How does a protein get a grip on a surface where acidic side chains sit among greasy ones? Carboxylates are costly to pull out of water unless they find polar partners, while their hydrophobic neighbors are better off covered. That is the problem posed by our site, a stretch of helix, strand and loop on a glutaredoxin domain-containing protein from Methanomicrobiales.

Here is the target: MAEVILYSQEKHPQCEVLKGALREQGVPYQEINIRTPEAVSELKRHGCLALEPPVIGVRMQDRFANVLTNDDLFWDGNLIREAVRDLVTGIR

And here is the nanobody we start from: EVQLVESGGGLVQTGDSLRLSCAASGSTNSSFSFAWFRQAPGKQRELVARVTEHGPSIYADFAKVRFTISRDTAKQTVYLQMSSLRPEDTAVYYCAVEEDHGAYWGQGTQVTVSS

Predicted complex (target, then binder):
């Protein structure tokens, strides 16, 4: 089963927009505060050094398959909803 | 400050292919995110395709199979290859680039697809 992990920050408008899109498409996810040592270590282990929230990662069958950063998800501050659609399609 | 010039638009027939080009100038930052948007008369501007430096290319549903975005970093140019064109693809196509401080837009190039 694919697991969706959202690395977020409190009171962050872009994180709220992304969560809304995930819920609209029925995607269950685990939310982790991006500033925690655990989140920083996990993202660094997967080569993600840019820690601007949100960052969303997908694990499939115990392997980390995909990471989308803030830059991947937003254009001029607005969510690219097709990025979420593609993420959902990729987890089947 | 970035300036964008689109080219390659025109009048074509249903089923034709067309390649749009967008040349960017006025910036030394190679970490641009490029996108193509389009706007048909009376409609809102909509995303066609987007490419970042490292992430996957993103396409609108109508473009996912028929269009391909690509970039040539050496020429600071982004392309949109369009195939199997349909009358509903008729629109002004805009190149856009995003960097740290916002988005810049070209003036647009008209694509008209006759039936």
């Amino acid at each position: 089963m694919a697991e969706v992990i959202l690395y977020s920050q409190e009171k962050h408008p872009q994180c709220e927009v992304l969560k809304g899109a995930l819920r609209e498409q029925g995607v269950p996810y685990q939310e982790i505060n991006i500033r925690t040592p655990e989140a920083v270590s996990e993202l660094k282990r997967h080569g993600c050094l840019a820690l601007e929230p949100p960052v969303i990662g997908v694990r499939m069958q115990d392997r980390f398959a995909n990471v989308l950063t803030n830059d991947d998800l937003f254009w001029d501050g607005n969510l690219i909803r097709e990025a979420v659609r593609d993420l959902v399609t990729g987890i089947r | 400050e970035v300036q964008l010039v689109e080219s390659g638009g025109g009048l074509v027939q249903t089923g034709d292919s067309l390649r749009l080009s967008c040349a960017a100038s006025g910036s030394t930052n190679s970490s641009f995110s490029f996108a193509w948007f389009r706007q048909a008369p009376g409609k809102q501007r909509e995303l066609v395709a987007r490419v970042t430096e490292h992430g996957p290319s993103i396409y609108a549903d109508f473009a996912k199979v028929r269009f391909t975005i690509s970039r040539d970093t050496a020429k600071q140019t982004v392309y949109l290859q369009m195939s199997s064109l349909r009358p509903e693809d008729t629109a002004v196509y805009y190149c856009a680039v995003e960097e740290d401080h916002g988005a810049y837009w070209g003036q647009g190039t008209q694509v008209t697809v006759s039936s």

Whatever we say about binding, structures and outcomes alike, comes from computational prediction and not from an experiment. Residues are numbered sequentially along each chain, with no antibody scheme. Each mutant is made from the best design so far, which we call the template, and is compared with it. Our first template has no reliably predicted position on the target.

## Mutant 1: positions 34, 50, 52 and 57

We begin with F to Y at position 34 in CDR1 and, in CDR2, R to E at position 50, T to N at position 52 and S to D at position 57. The calculation disfavors the set. Extra negative charge may suit an acidic target poorly, but neither design docks convincingly, so we have no contacts to check.

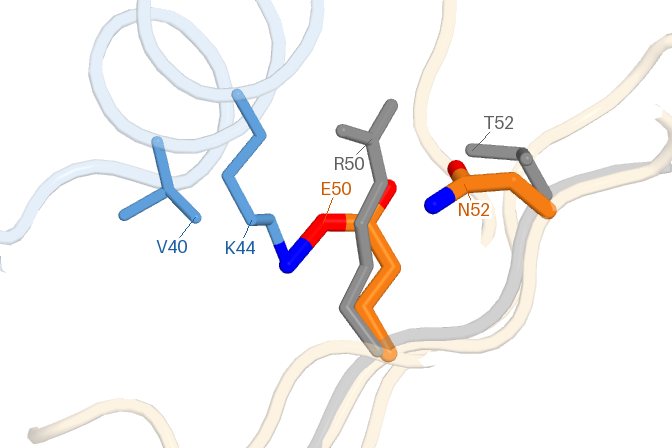
R to E at position 50 and T to N at position 52, with the old binder laid onto the new pose: old side chains are gray, new ones orange, and target V40 and K44 blue. The close-ups each come from a single predicted structure, whose polar contacts are dashed; a bond that most other predictions lack is treated as absent in the text.

## Mutant 2: position 96

A to L at position 96, in CDR3, gives a predicted loss. Leucine adds hydrophobic bulk, but the binder's placement stays uncertain, and so does the cause.

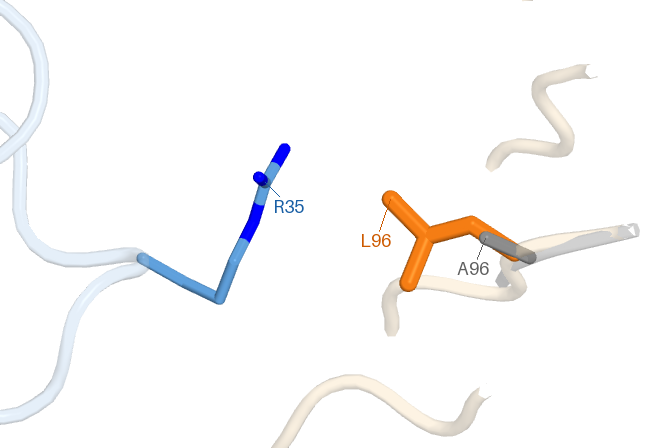
A to L at position 96 with target R35, the old binder laid onto the new pose.

## Mutant 3: position 58

I to L at position 58, in CDR2, is disfavored. This edit only moves a branch along the side chain, and without a dependable complex we cannot say why that matters.

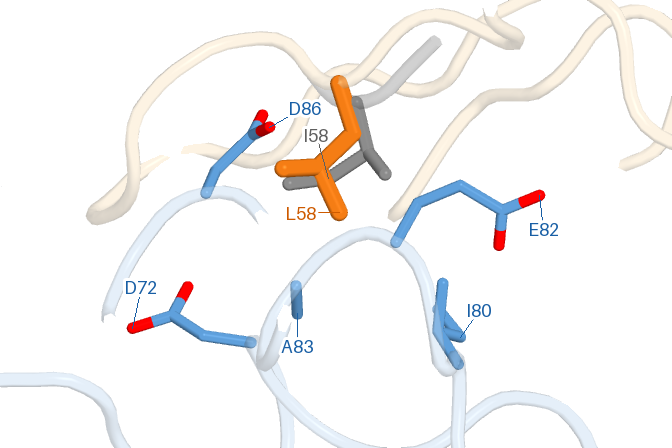
I to L at position 58, with target I80, E82 and A83.

## Mutant 4: positions 57 and 103

S to I at position 57 with A to V at position 103 brings a predicted gain, and we now have a pose we can read. In CDR3, V103 rests against target W75 and D76, while I57 in CDR2 only grazes target D86. Valine against an indole ring is a plausible hydrophobic anchor, although we cannot separate the two edits. Both enter the template.

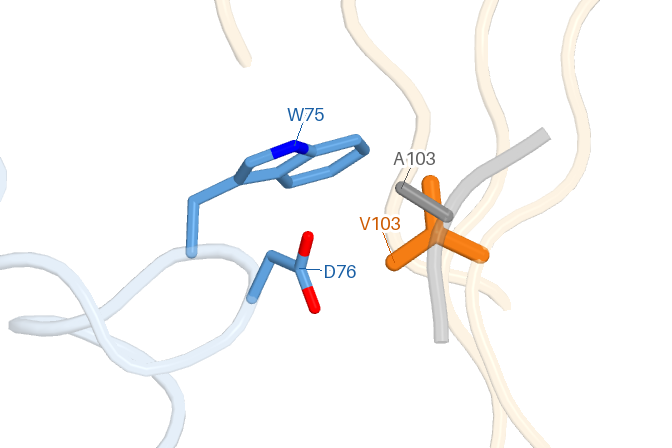
A to V at position 103, with target W75 and D76.

## Mutant 5: position 52

T to Y at position 52 produces a large predicted loss. The threonine lightly touches target D71 and D72, and with tyrosine the pose becomes uncertain. A rigid ring may be hard to fit beside those aspartates.

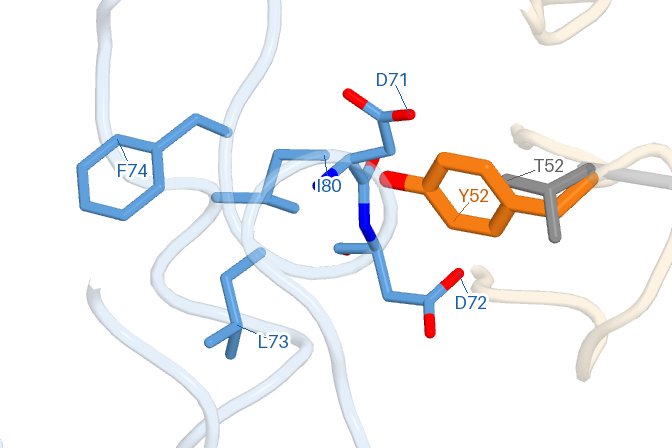
T to Y at position 52, laid onto the earlier pose, with target D71, D72 and F74.

## Mutant 6: position 101

H to K at position 101, in CDR3, is favored by the calculation. Neither residue makes a steady contact with the target, so contacts do not explain this. A positive charge may help at a distance from an acidic surface. We keep K101.

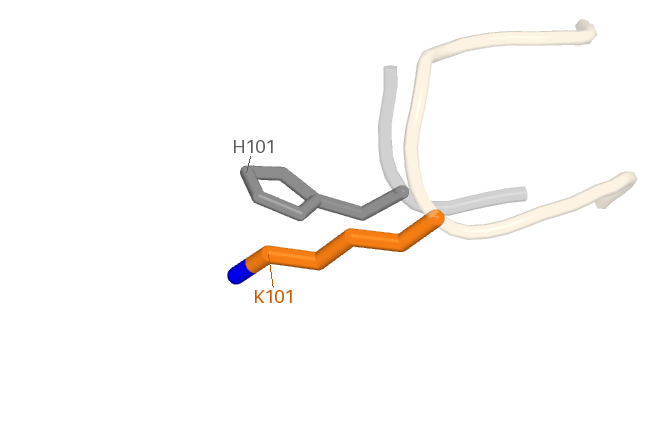
H to K at position 101, with no target residue near enough to draw.

## Mutant 7: position 56

For P to Y at position 56, in CDR2, the result is a predicted loss. Proline lies against target L68, and tyrosine reaches target D72 as well. Binder T52 gains a hydrogen bond to D72, but binder E53 comes close to the like charge of target D71. Repulsion may offset some of the new packing, though the contacts give no clear verdict.

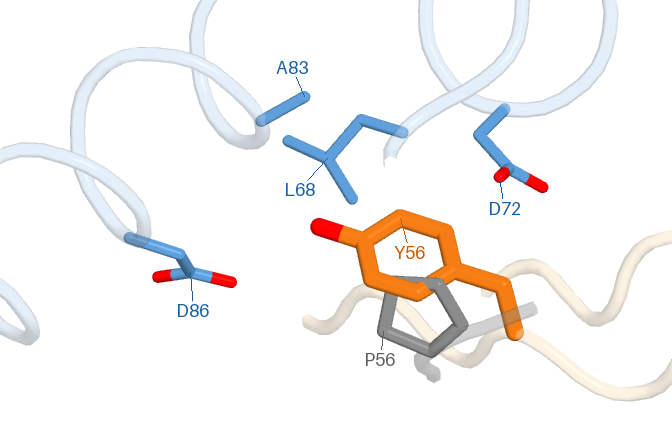
P to Y at position 56, with target L68, D72, A83 and D86.

## Mutant 8: position 96

The calculation strongly disfavors A to V at position 96. In the template, this alanine sits against target W75, and with valine there is no dependable pose. We can infer a tight space, where two more methyl groups crowd the indole.

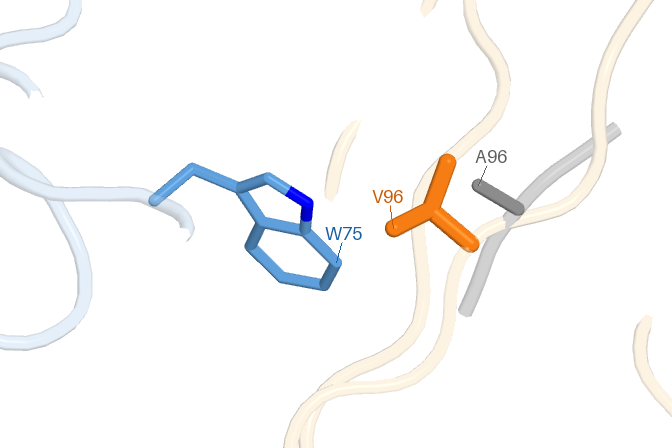
A to V at position 96, with target W75.

## Mutant 9: positions 34 and 103

F to N at position 34 and V to I at position 103 together give a large predicted loss. Both template residues border target W75, F34 lightly and V103 more closely, and the mutant no longer settles on the site. A polar amide at one position or extra bulk at the other could be responsible.

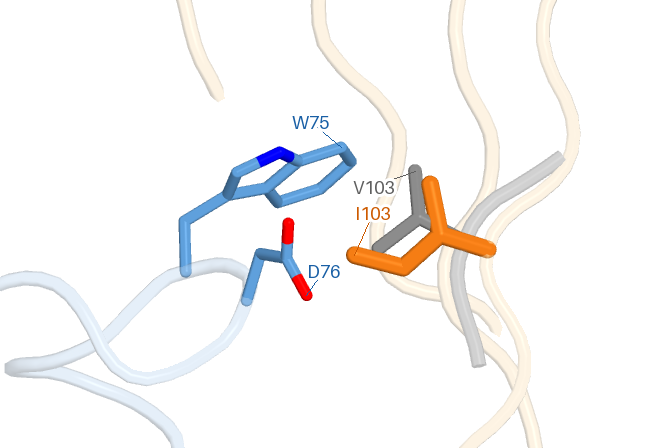
V to I at position 103, with target W75 and D76.

## Mutant 10: positions 50 and 59

R to Y at position 50, paired with Y to W at position 59, is disfavored. Look at what R50 does in the template: it hydrogen bonds to the backbone of target D71, D72 and F74, and lies against D72, W75 and I80. Binder Y59 has a backbone hydrogen bond with target R85. The mutant cannot be placed reliably. One hydroxyl probably cannot replace arginine's several donors, though the tryptophan may also contribute.

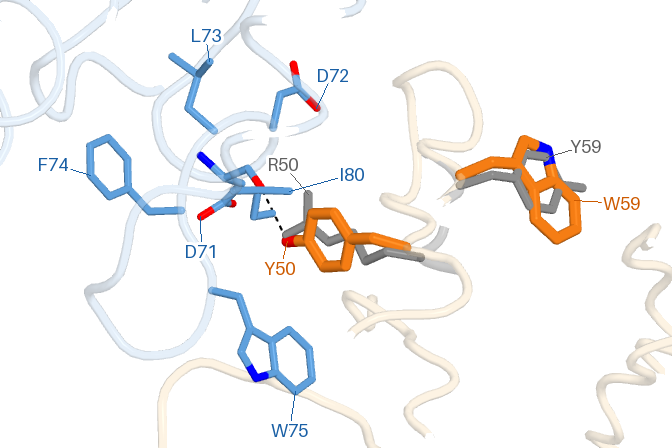
R to Y at position 50 and Y to W at position 59, with target D71 through W75 and I80.

## Mutant 11: positions 50 and 52

With R to P at position 50 and T to N at position 52, we see a large predicted loss. The well-defined pose disappears, taking with it the R50 network and the light contact of T52 with target D71 and D72. Proline donates no hydrogen bonds and can distort a strand, which makes it a suspect, but asparagine is not tested alone.

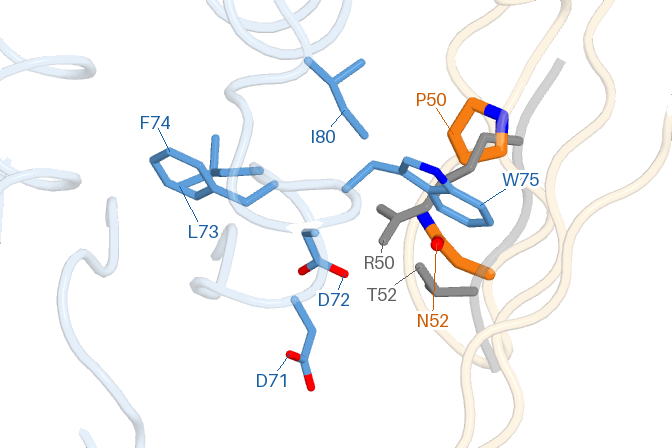
R to P at position 50 and T to N at position 52, laid onto the earlier pose, with target D71 through W75 and I80.

## Mutant 12: positions 56 and 58

P to Y at position 56 returns, now with I to V at position 58, and the pair is favored. Y56 covers target L68, D72 and A83. The shorter V58 keeps target E82 and A83 while letting go of I80.

Recall that the tyrosine alone is disfavored. The valine is the only difference between those two mutants, and perhaps trimming one carbon gives the ring room to settle against A83. Both edits go forward.

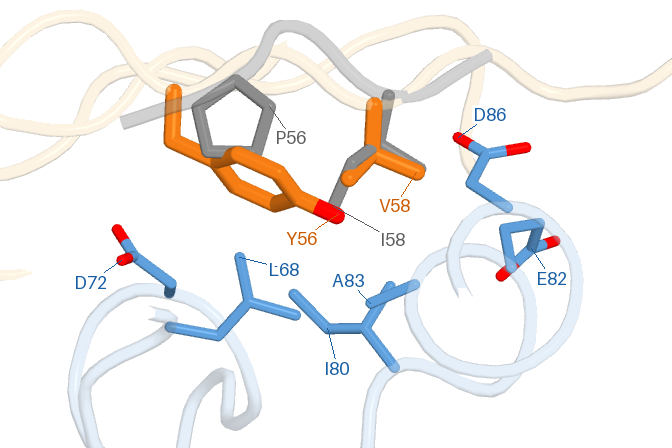
P to Y at position 56 and I to V at position 58, with target L68, D72, I80, E82 and A83.

## Mutant 13: position 54

H to S at position 54, in CDR2, comes out as a predicted loss. Histidine hydrogen bonds to target D72, whereas serine only brushes it. In this template, the shorter side chain seems poorly placed to keep the bond.

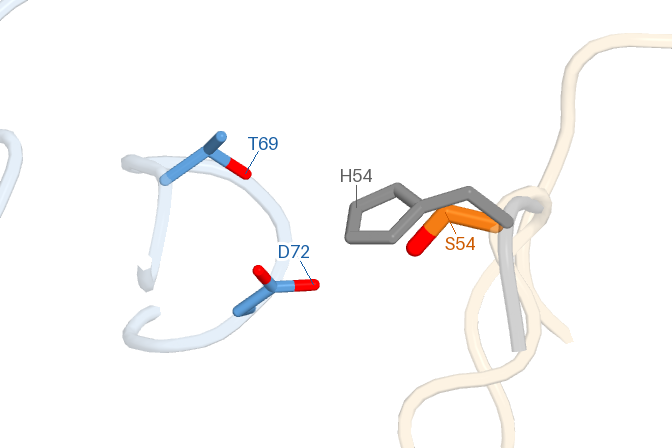
H to S at position 54, with target T69 and D72.

## Mutant 14: positions 54 and 58

Combining H to S at position 54 with V to W at position 58 is strongly disfavored. The template's hydrogen bond to target D72 and its packing against E82 and A83 give way to an uncertain complex. Since this fares worse than the serine alone, tryptophan is probably too bulky against that target helix.

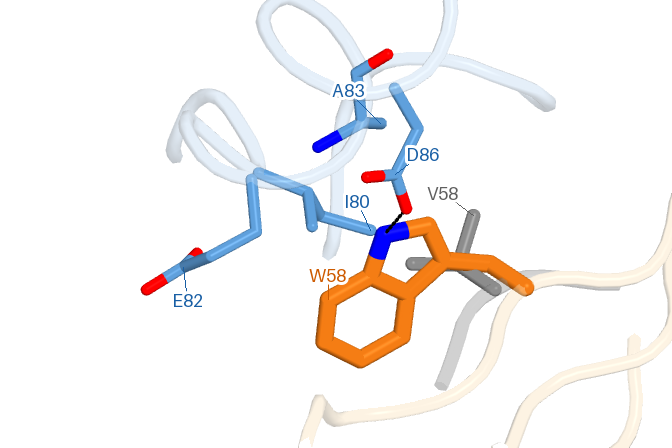
V to W at position 58, with target I80, E82, A83 and D86.

## Mutant 15: position 52

T to S at position 52 yields a predicted gain. Threonine simply leans on target D72, while serine contacts both D71 and D72 and hydrogen bonds to D72. Removing the methyl may free the hydroxyl to find its partner. The edit is favored even though binder E53 approaches the like charge of D71 and binder Y56 loses target A83. S52 joins the template.

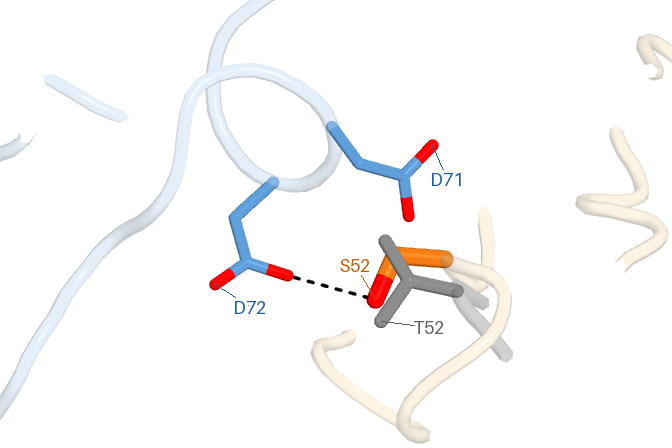
T to S at position 52, with target D71 and D72.

## Mutant 16: positions 50 and 52

R to Y at position 50 plus S to R at position 52 leads to a large predicted loss. Y50 still meets target W75 and I80, but keeps only the backbone hydrogen bond to D71, losing those to D72 and F74 and the salt bridge with D71. R52 trades serine's hydrogen bond for a salt bridge to target D72, and binder E53 is no longer close to D71. Those apparent compensations fall short, which suggests that the arginine's exact placement matters.

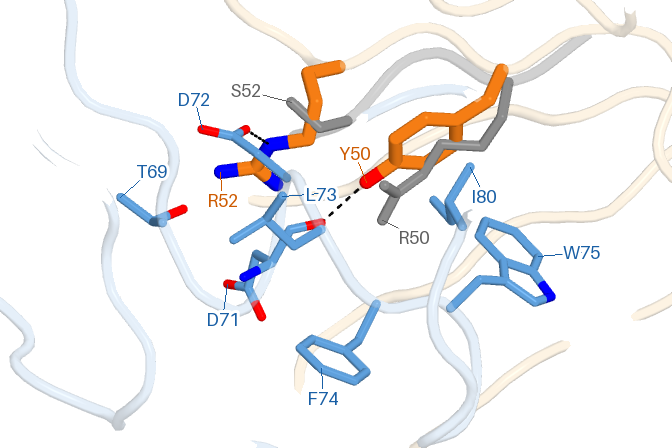
R to Y at position 50 and S to R at position 52, with target D71, D72, F74, W75 and I80.

## Mutant 17: positions 54 and 59

H to Y at position 54 and Y to I at position 59 are heavily disfavored as a pair. H54, which in this template only skims target T69, D71 and D72, becomes a tyrosine resting on D71. I59 loses the backbone hydrogen bond with target R85 and just grazes E82, and binder K64 is no longer near the like charge of R85. This edge of the interface may have shifted, but we cannot assign that to either edit.

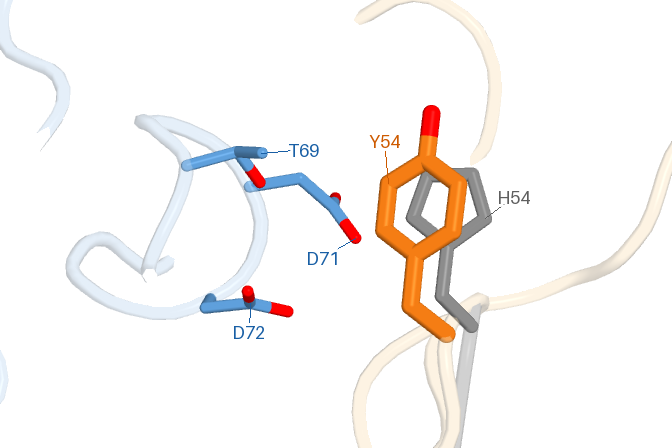
H to Y at position 54, with target T69, D71 and D72.

## Mutant 18: positions 34, 54, 58 and 98

Next come F to Y at position 34, H to Y at position 54, V to M at position 58 and E to Y at position 98. The predicted loss is large, and no trustworthy pose remains. In the template, F34 and H54 make only light contacts, and V58 lies on target I80, E82 and A83. E98, in CDR3, flanks target W75 and hydrogen bonds to the D76 backbone despite their like charges. Every edit adds bulk, so crowding is one possible explanation.

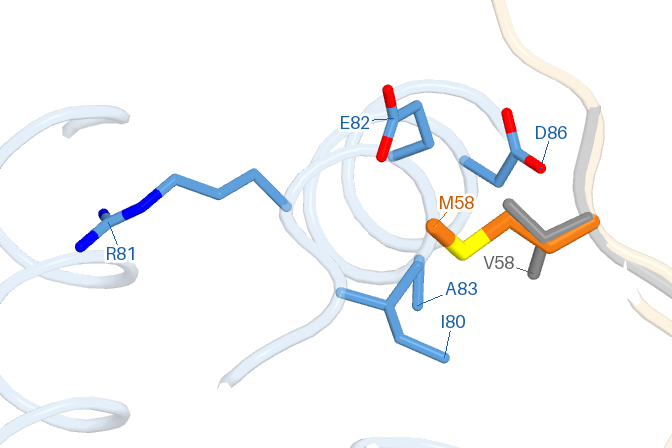
V to M at position 58, laid onto the earlier pose, with target I80, E82 and A83.

## Mutant 19: positions 33, 34, 54 and 102

Now take S to H at position 33, F to A at position 34, H to S at position 54 and G to Q at position 102. The calculation favors the set, and we keep all four. In CDR1, H33 presses on target D71 and W75, which serine hardly reaches, while A34 touches W75 lightly, as phenylalanine does. Q102 has no steady contact, but its neighbor K101 gains a salt bridge with target E52.

Notice that S54, disfavored alone in an earlier template, now hydrogen bonds to target D72. Its changed surroundings, including S52, may allow that. No single edit can take the credit.

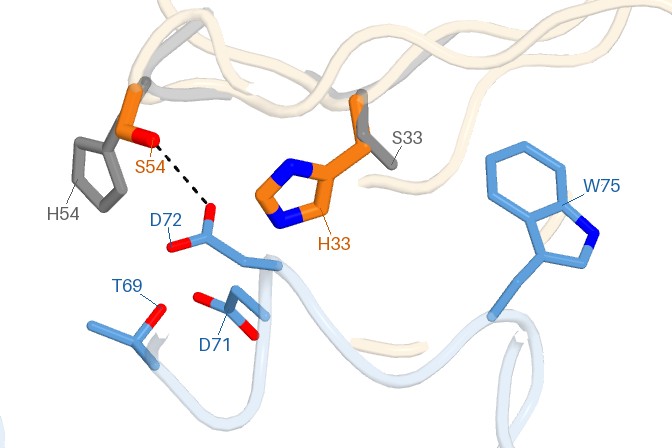
S to H at position 33 and H to S at position 54, with target T69, D71, D72 and W75.

## What this target asks of a binder

Mutant 19 is the best design overall, with a confidently modelled interface and a large predicted gain over the start.

Here is its sequence: EVQLVESGGGLVQTGDSLRLSCAASGSTNSSFHAAWFRQAPGKQRELVARVSESGYIVYADFAKVRFTISRDTAKQTVYLQMSSLRPEDTAVYYCAVEEDKQVYWGQGTQVTVSS

It carries H33, A34, S52, S54, Y56, I57, V58, K101, Q102 and V103 as its changes.

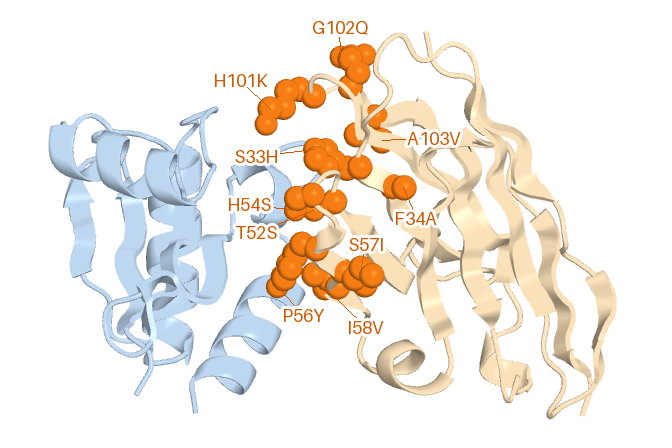
The final complex, with the target pale blue, the binder pale orange and side chains that differ from the start as orange spheres.

The predictions favor a close-fitting pocket around target W75, lined by binder H33, A35, F37, R50, A96, E98 and V103. Position 96 does best as alanine among the residues tried, and valine is present at 103 in every favored mutant.

They also favor well-placed donors facing the acidic stretch. Binder R50 holds the backbone of target D71, D72 and F74, the small hydroxyls of S52 and S54 meet D72, and K101 forms salt bridges with target E52 and D71. Alongside, binder Y56 and the compact V58 work as a pair to cover target L68, I80, E82 and A83. At the rim, binder Y59 has its backbone hydrogen bond with target R85, while framework D61 and K64 pair with target R85 and D86, respectively.

What the predictions advise against is added bulk at binder positions 52, 58 and 96, and replacement of R50, which is disfavored in every combination tried. They favor keeping that arginine, surrounding the tryptophan without crowding it, and judging positions 54 and 56 together with their neighbors.